Biochemist: The target is outer membrane protein A from Gammaproteobacteria: MFGFDSVEPSQEFIDQLTEISSVLISYPQAQAKVVGHTDSTGSALYNQNISEHRAQAVVNKLIELGVTPTQLEWRGEGEFQPVADNNTAEGRAANRRVEITIPSFQFQE

The starting nanobody, numbered sequentially along its chain, is: EVQLVESGGGLVQPGGSLRLSCTTSTSISSLPRVGWYRQAPGKQRELVASIPKDGGPIYADSMKGRFTISRDNARNTVFLEMNNLTTEDTAVYYCNARLLLYPGLTLAYWGQGTQVTVSS

The predicted pose of the binder on its target:
Amino acid sequence: MFGFDSVEPSQEFIDQLTEISSVLISYPQAQAKVVGHTDSTGSALYNQNISEHRAQAVVNKLIELGVTPTQLEWRGEGEFQPVADNNTAEGRAANRRVEITIPSFQFQE
Amino acid sequence: EVQLVESGGGLVQPGGSLRLSCTTSTSISSLPRVGWYRQAPGKQRELVASIPKDGGPIYADSMKGRFTISRDNARNTVFLEMNNLTTEDTAVYYCNARLLLYPGLTLAYWGQGTQVTVSS
């Protein structure tokens, strides 16, 4: 979980990453795109930096869990890719997120 | 596994309308949020509309009043009705689904996209 201005994930968040890491380790050809996001509070430059740091934190944890760095790419999208209403507290919380896409993994549930 | 297949794109004249469809391989009622994004040549992908499992849709400001997102849970389909189209709406439109694994951690699924071209 990411609070306002936070880049550090909780232990429960890290436990979810462990499941993702096991898939990436088992399938060395899989690629994961890790994209960080913010709500609309603050400047665009600040939010770009925070979103990048969120993505980096997730990537760093996946590497600590055993994932090869060449399987990972990351970026920040700042505030510009909302999924929820930035005018509500609930929407802003939903926008403060990291999204992971593993295209090859989508076929192997 | 979640697969998303878009359809309904094509060529349309300015002022015209199109209805895009996105069929999901998983029951859409289990997906917390589905939506539509678009990407014009040389531009970043942008939100068009998003609709949660429970609640009302959100729209990018430039699409309000012209576009309508809806979901048909029985058919596992998300729709985007686009009206009063202009050439600035020309883009590849992507269906998207998000699975919330934990607050702040989302697994995202994307379709391959469908081309919408607005041209006279």

Structural biologist: Every structure and binding outcome here is a computed prediction rather than a measurement.

Biochemist: Does R33S+L105R weaken or strengthen the binder's grip on the target?

Structural biologist: It is predicted to weaken it. The substitutions remove a positive charge from CDR1 and put one in place of a CDR3 leucine. Neither design can be placed reliably on the target, so contacts cannot explain the loss. The starting design remains the incumbent, our best so far.

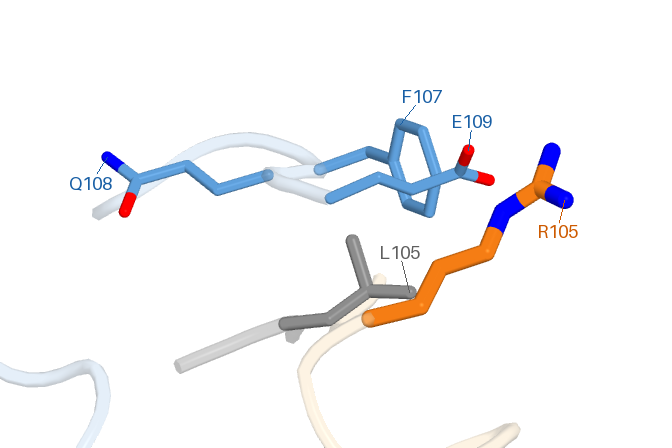
L105R near target F107, Q108 and E109, with the old binder overlaid on the new pose, the old side chain gray, the new orange and target residues blue. Throughout, dashed lines are the polar contacts of just the one model drawn; the text follows the consensus of the predictions, so the two can differ.

Biochemist: I need a binder at least as good as the incumbent. Does Y102T+G104N clear that bar?

Structural biologist: No, its predicted binding falls short. Both substitutions put small polar side chains in CDR3, but how the binder docks is still uncertain, and so is the cause. Neither is kept.

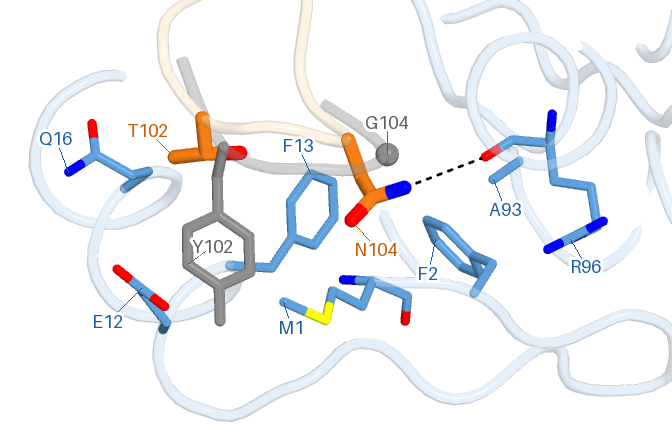
Y102T+G104N with target M1, E12, F13, Q16 and R96.

Biochemist: Is P32L+Y102V worth making?

Structural biologist: Probably, yes. A gain in binding is predicted, and the binder now adopts a credible pose. In CDR1, L32 rests against target V83, while V102 in CDR3 meets E12 and F13 on a target helix. Aliphatic side chains plausibly suit both spots, though the trial cannot divide the credit. Both are carried forward.

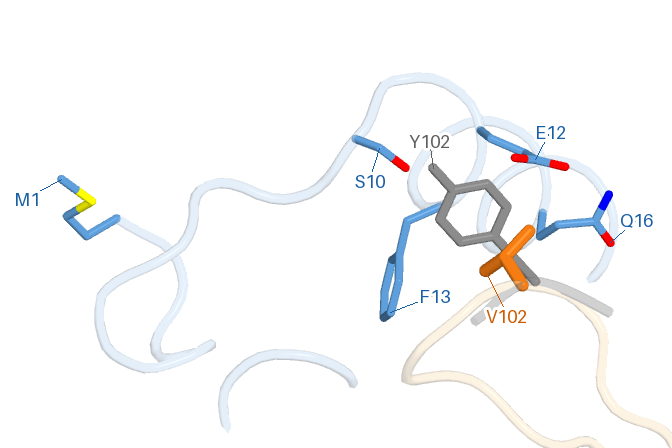
Y102V with target S10, E12, F13 and Q16.

Biochemist: What's the likely effect of P52M+R98K?

Structural biologist: Likely a gain in binding. In CDR2, P52 has no lasting contact, whereas M52 reaches V83 and A84 in a target loop. In CDR3, K98 keeps the arginine's salt bridge to target E99, adds contact with V83 and avoids its close approach to the target's positive R97. Binder R33 also gains a hydrogen bond to the backbone of target P82. Better packing and less repulsion may both contribute, and this becomes the incumbent.

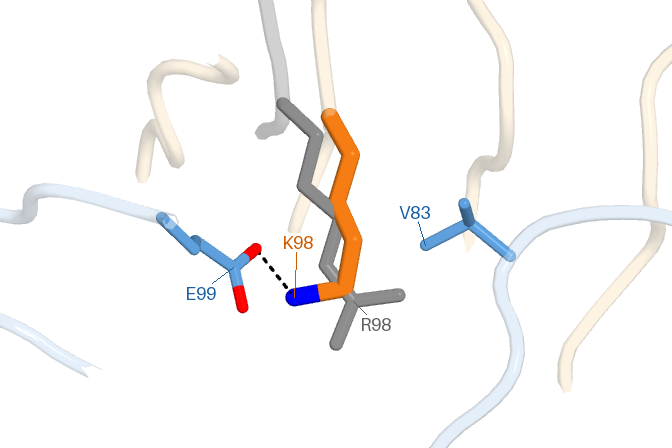
R98K with target V83 and E99.

Biochemist: What consequence does L32G+A108S have for binding?

Structural biologist: Essentially none is predicted. Glycine gives up the leucine's contact with target V83, and binder R33 loses its hydrogen bond. In CDR3, S108 keeps the backbone bond to target I100 and trades packing against E99 for a bond from its own backbone to T101. These changes may offset each other, and the incumbent stays.

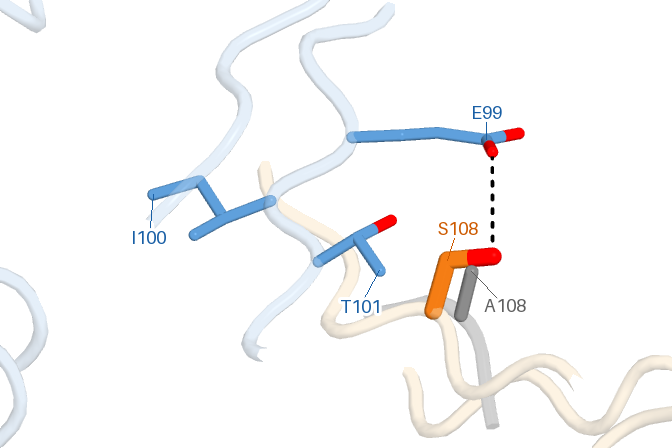
A108S with target E99, I100 and T101.

Biochemist: Does G104N+L107F tighten or loosen the grip?

Structural biologist: Neither, the modelled grip is about the same. N104 retains the glycine's backbone bond to target V98, touches M1 and bonds to the R96 backbone. The phenylalanine reaches target I20 and I102 as well as the leucine's partner, I100, and binder A108 and W110 gain bonds to target T101. The contacts don't explain why all this brings no benefit. The pair is left out.

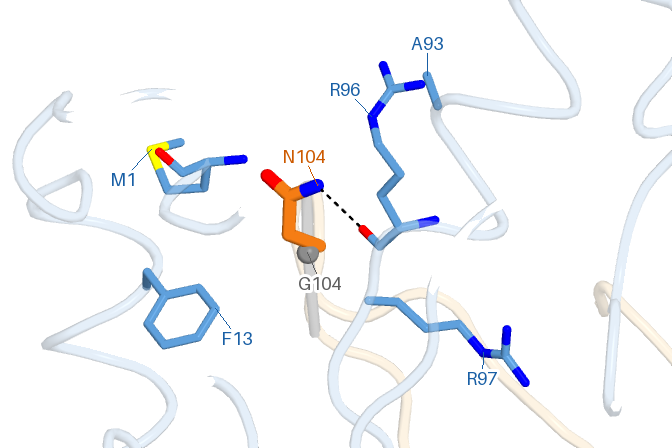
G104N with target M1, F13, A93, R96 and R97.

Biochemist: Does K98R+T106I at least match the incumbent?

Structural biologist: No, it is predicted to bind less well. Like threonine, I106 lies against target E99 and makes backbone bonds to V98 and I100, pairing CDR3 with a target strand. R98 keeps the E99 salt bridge but leaves target V83. Binder L32, R33 and A108 also lose contacts with target V83, P82 and E99, respectively. A looser hold on the target loop may be responsible, though neither substitution is isolated.

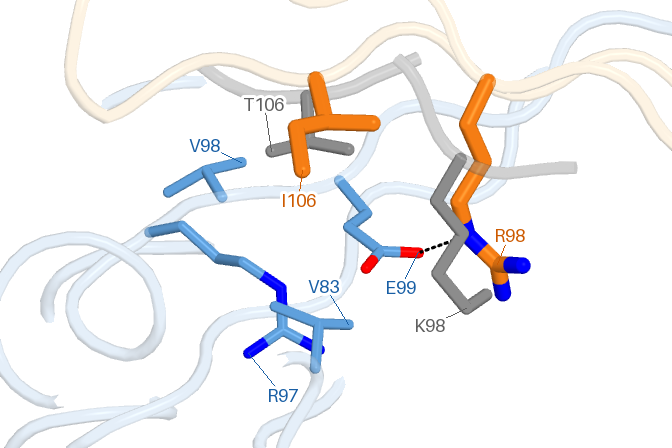
K98R+T106I with target V83, R97, V98 and E99.

Biochemist: What about L105F? Is it worth it?

Structural biologist: Probably not; binding is predicted to fall. L105 sits among target F13, L17 and I100, a hydrophobic patch between helix and strand. Phenylalanine keeps those partners and adds Q16, but binder L32 and R33 lose their contacts with the target loop. Accommodating the ring may shift the binder at that loop's expense.

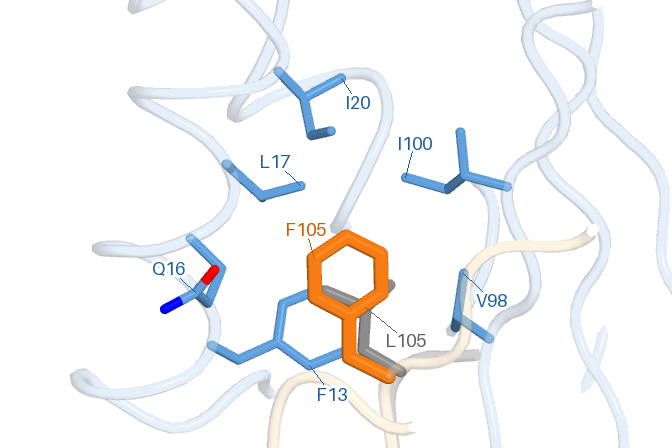
L105F with target F13, Q16, L17 and I100.

Biochemist: What is L32Y+Y109Q likely to do?

Structural biologist: The prediction is a loss in binding. Y32 touches target V83 just as leucine does. In CDR3, Y109 has no persistent partner, and Q109 only grazes target I102 and F107. These contacts offer no clear reason for the decline, and the incumbent stands.

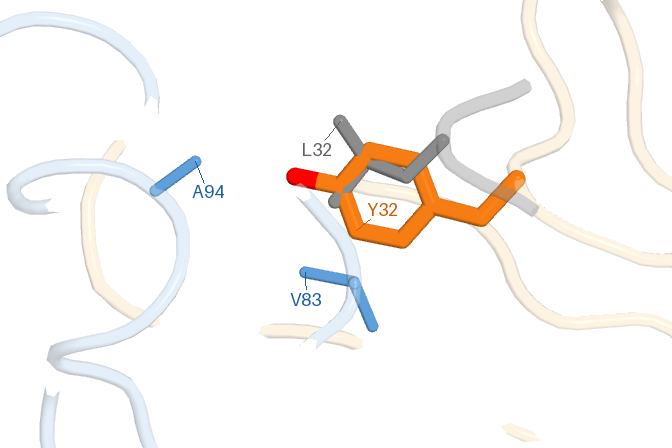
L32Y with target V83 and A94.

Biochemist: How does L101F+G104L affect binding?

Structural biologist: Predicted binding becomes weaker. F101 keeps the leucine's contact with target Q16, and L104 adds target F4 while preserving the backbone bond to V98. However, binder V102, L105 and L107 lose contact with target Q16, L17 and I100, respectively. The added bulk may keep CDR3 from seating closely.

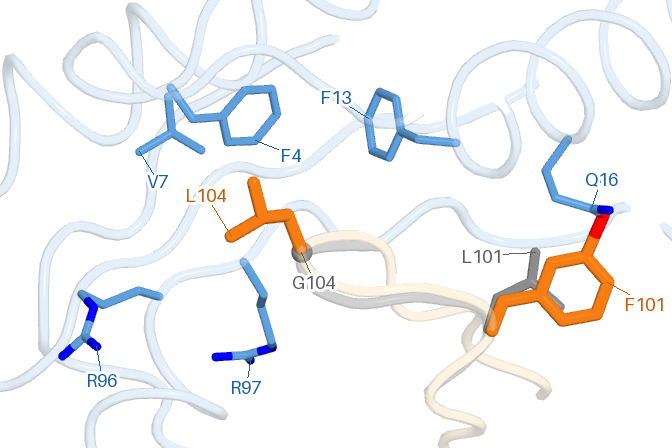
L101F+G104L with target F4, F13, Q16 and R97.

Biochemist: Does T106V+L107M weaken or strengthen the hold?

Structural biologist: It strengthens the predicted hold. Valine resembles threonine in shape, with a methyl replacing the hydroxyl. It preserves the strand pairing and packs against target R97 as well as E99. Flexible M107 reaches target I102 in addition to I100. That packing may outweigh binder K98 moving near target R97 and binder A108 leaving target E99. Both substitutions join the incumbent.

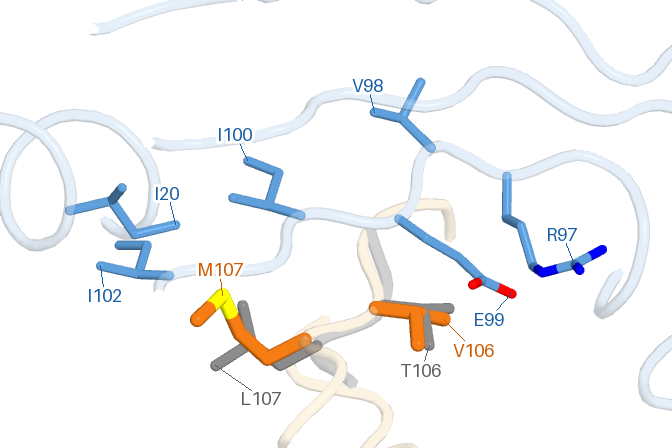
T106V+L107M with target I20, R97, E99, I100 and I102.

Biochemist: Is G104D+A108R at least as good as that design?

Structural biologist: No, it falls far short in predicted binding, and its placement becomes unreliable. In the incumbent, G104 and A108 make backbone bonds to target V98 and I100. Larger, charged side chains might disrupt that pairing, but there is no dependable structure to show how, or which matters more.

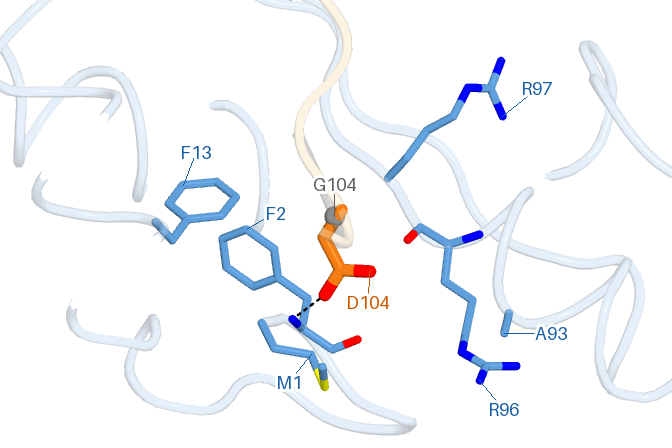
G104D with target M1, F13, R96 and R97.

Biochemist: Would P103L+A108V be worthwhile?

Structural biologist: Probably, yes; binding is expected to improve. In CDR3, P103 only brushes target F13, whereas L103 lies against target A93. V108 keeps the backbone bond to target I100 and adds packing against E99 and T101. Valine's preference for strands may help, but either substitution could supply the gain. Both are kept.

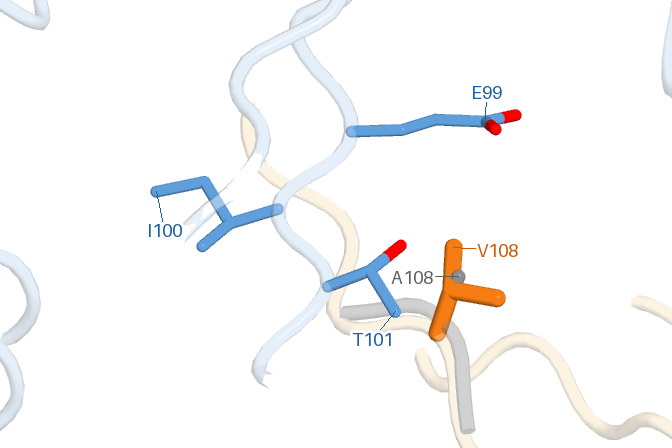
A108V with target E99, I100 and T101.

Biochemist: What's the likely effect of R33I?

Structural biologist: Likely a gain in binding. The arginine's bond to the target P82 backbone gives way to isoleucine packing against V83. In CDR2, S50 now bonds to the target V83 backbone, and M52 settles against target A84 and E90. Binder K98 moves away from target R97, although binder L103 and V106 lose contact with A93 and R97. A compact hydrophobic residue seems to let CDR2 fit the target loop better. I33 is carried forward.

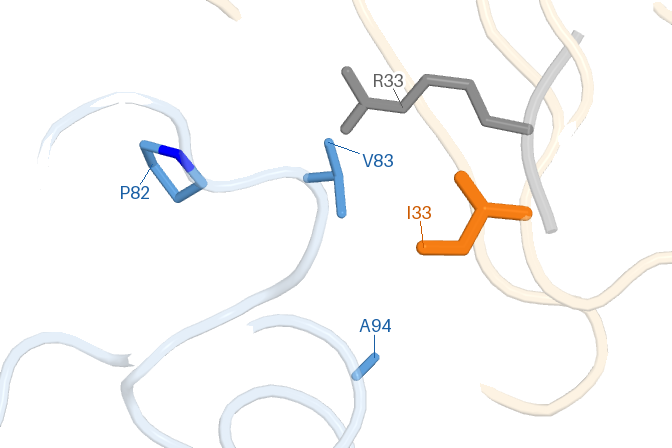
R33I with target P82, V83 and A94.

Biochemist: What consequence does G104D+L105W have?

Structural biologist: Modelled binding becomes weaker. D104 keeps its backbone bond, forms a salt bridge with target R54 and touches R97. W105 retains target F13, L17 and I100 and reaches V58 and K61, but loses V98. Tryptophan may fit this patch poorly, as phenylalanine seems to, though the aspartate could also carry a cost. Neither is adopted.

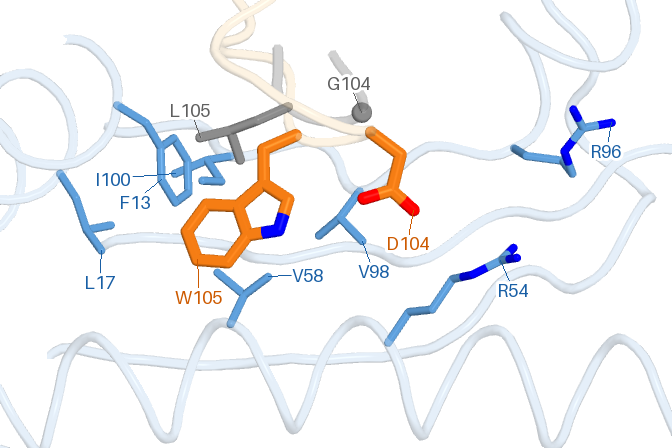
G104D+L105W with target F13, L17, R54, V58, V98 and I100.

Biochemist: Does I33Q strengthen or weaken the grip?

Structural biologist: It weakens the computed grip. Glutamine only skims target P82 and V83. Binder S50 loses its hydrogen bond, M52 leaves target E90 and A94, and binder K98 again nears target R97. Binder L32 and M52 pick up target V83, apparently without compensating. This suggests isoleucine's hydrophobic packing matters beyond simply removing the arginine's charge.

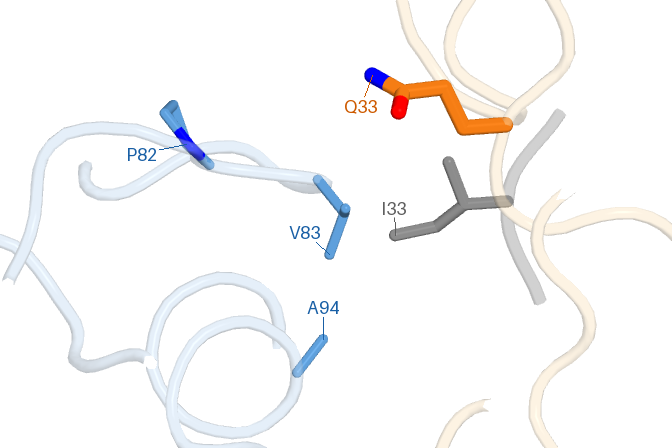
I33Q with target P82, V83 and A94.

Biochemist: Does V106R clear the bar set by the incumbent?

Structural biologist: No, predicted binding is far worse. Arginine preserves the strand pairing and contact with target E99, and even bonds to the A94 backbone. But it puts a positive charge beside target R97, and binder M52 loses target E90. Repulsion and bulk probably outweigh the new bond.

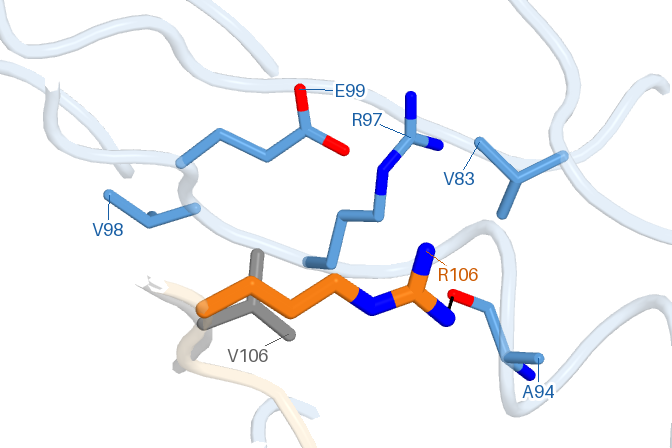
V106R with target A94, R97, V98 and E99.

Biochemist: Is L105I+V108L worth a try?

Structural biologist: Probably not; a large drop in binding is predicted, with no trustworthy pose. The incumbent's L105 nestles among target F13, L17, V98 and I100, while V108 touches target E99 and bonds to I100. Both replacements remain hydrophobic but branch differently, so shape may matter here. Their separate effects are unknown.

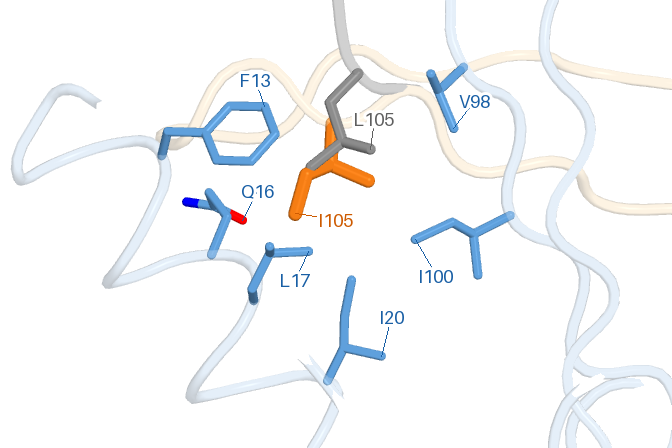
L105I, with the variant overlaid on the earlier design's pose, near target F13, L17, V98 and I100.

Biochemist: What effect should I expect from I58T?

Structural biologist: Expect a large loss in predicted binding. I58 in CDR2 covers target V83, A84 and D85, whereas the smaller, polar threonine makes no sustained contact. Binder S50 loses its hydrogen bond and M52 leaves target E90 and A94. Binder V106 and V108 gain some packing along the strand, but K98 approaches target R97. I infer that I58 anchors CDR2 on the target loop.

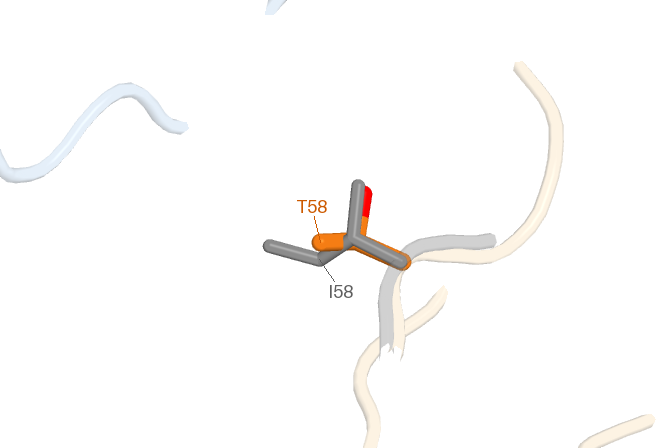
I58T, with the old binder overlaid on the new pose and no target residue near enough to draw.

Biochemist: Which design is best overall?

Structural biologist: The one carrying P32L+R33I+P52M+R98K+Y102V+P103L+T106V+L107M+A108V. It has a confidently modelled interface and is predicted to bind far better than the start.

Its sequence is: EVQLVESGGGLVQPGGSLRLSCTTSTSISSLLIVGWYRQAPGKQRELVASIMKDGGPIYADSMKGRFTISRDNARNTVFLEMNNLTTEDTAVYYCNAKLLLVLGLVMVYWGQGTQVTVSS

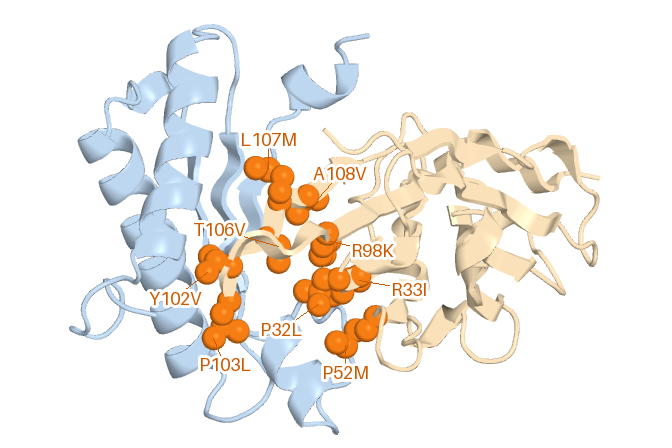
The whole final complex, with the target pale blue, the binder pale orange and side chains that differ from the start as orange spheres.

Biochemist: What does this target want from a binder?

Structural biologist: The predictions favor a CDR3 that pairs with the target strand, using the backbones of G104, V106 and V108 to bond to target V98 and I100. Around it they favor aliphatic side chains: L105 between target F13, L17, V98 and I100, M107 against target I20 and I100, and L101 and V102 along the helix bearing Q16. Binder K98 supplies the salt bridge to target E99. Several of these arrive in pairs of substitutions, so their individual value is less certain.

They also favor hydrophobic cover for the target loop around V83, from binder I33, M52 and I58, with S50 bonding to its backbone. Single substitutions give the clearest support to binder I33, I58, L105 and V106.

They argue against polar replacements at binder positions 33 and 58, an aromatic ring at 105, and arginine at 106 beside target R97. Glycine remains the safest choice at 104, although asparagine is tolerated in one pairing. Extra contacts alone are a poor guide: the favored designs stay seated on the target's strand, helix and loop together.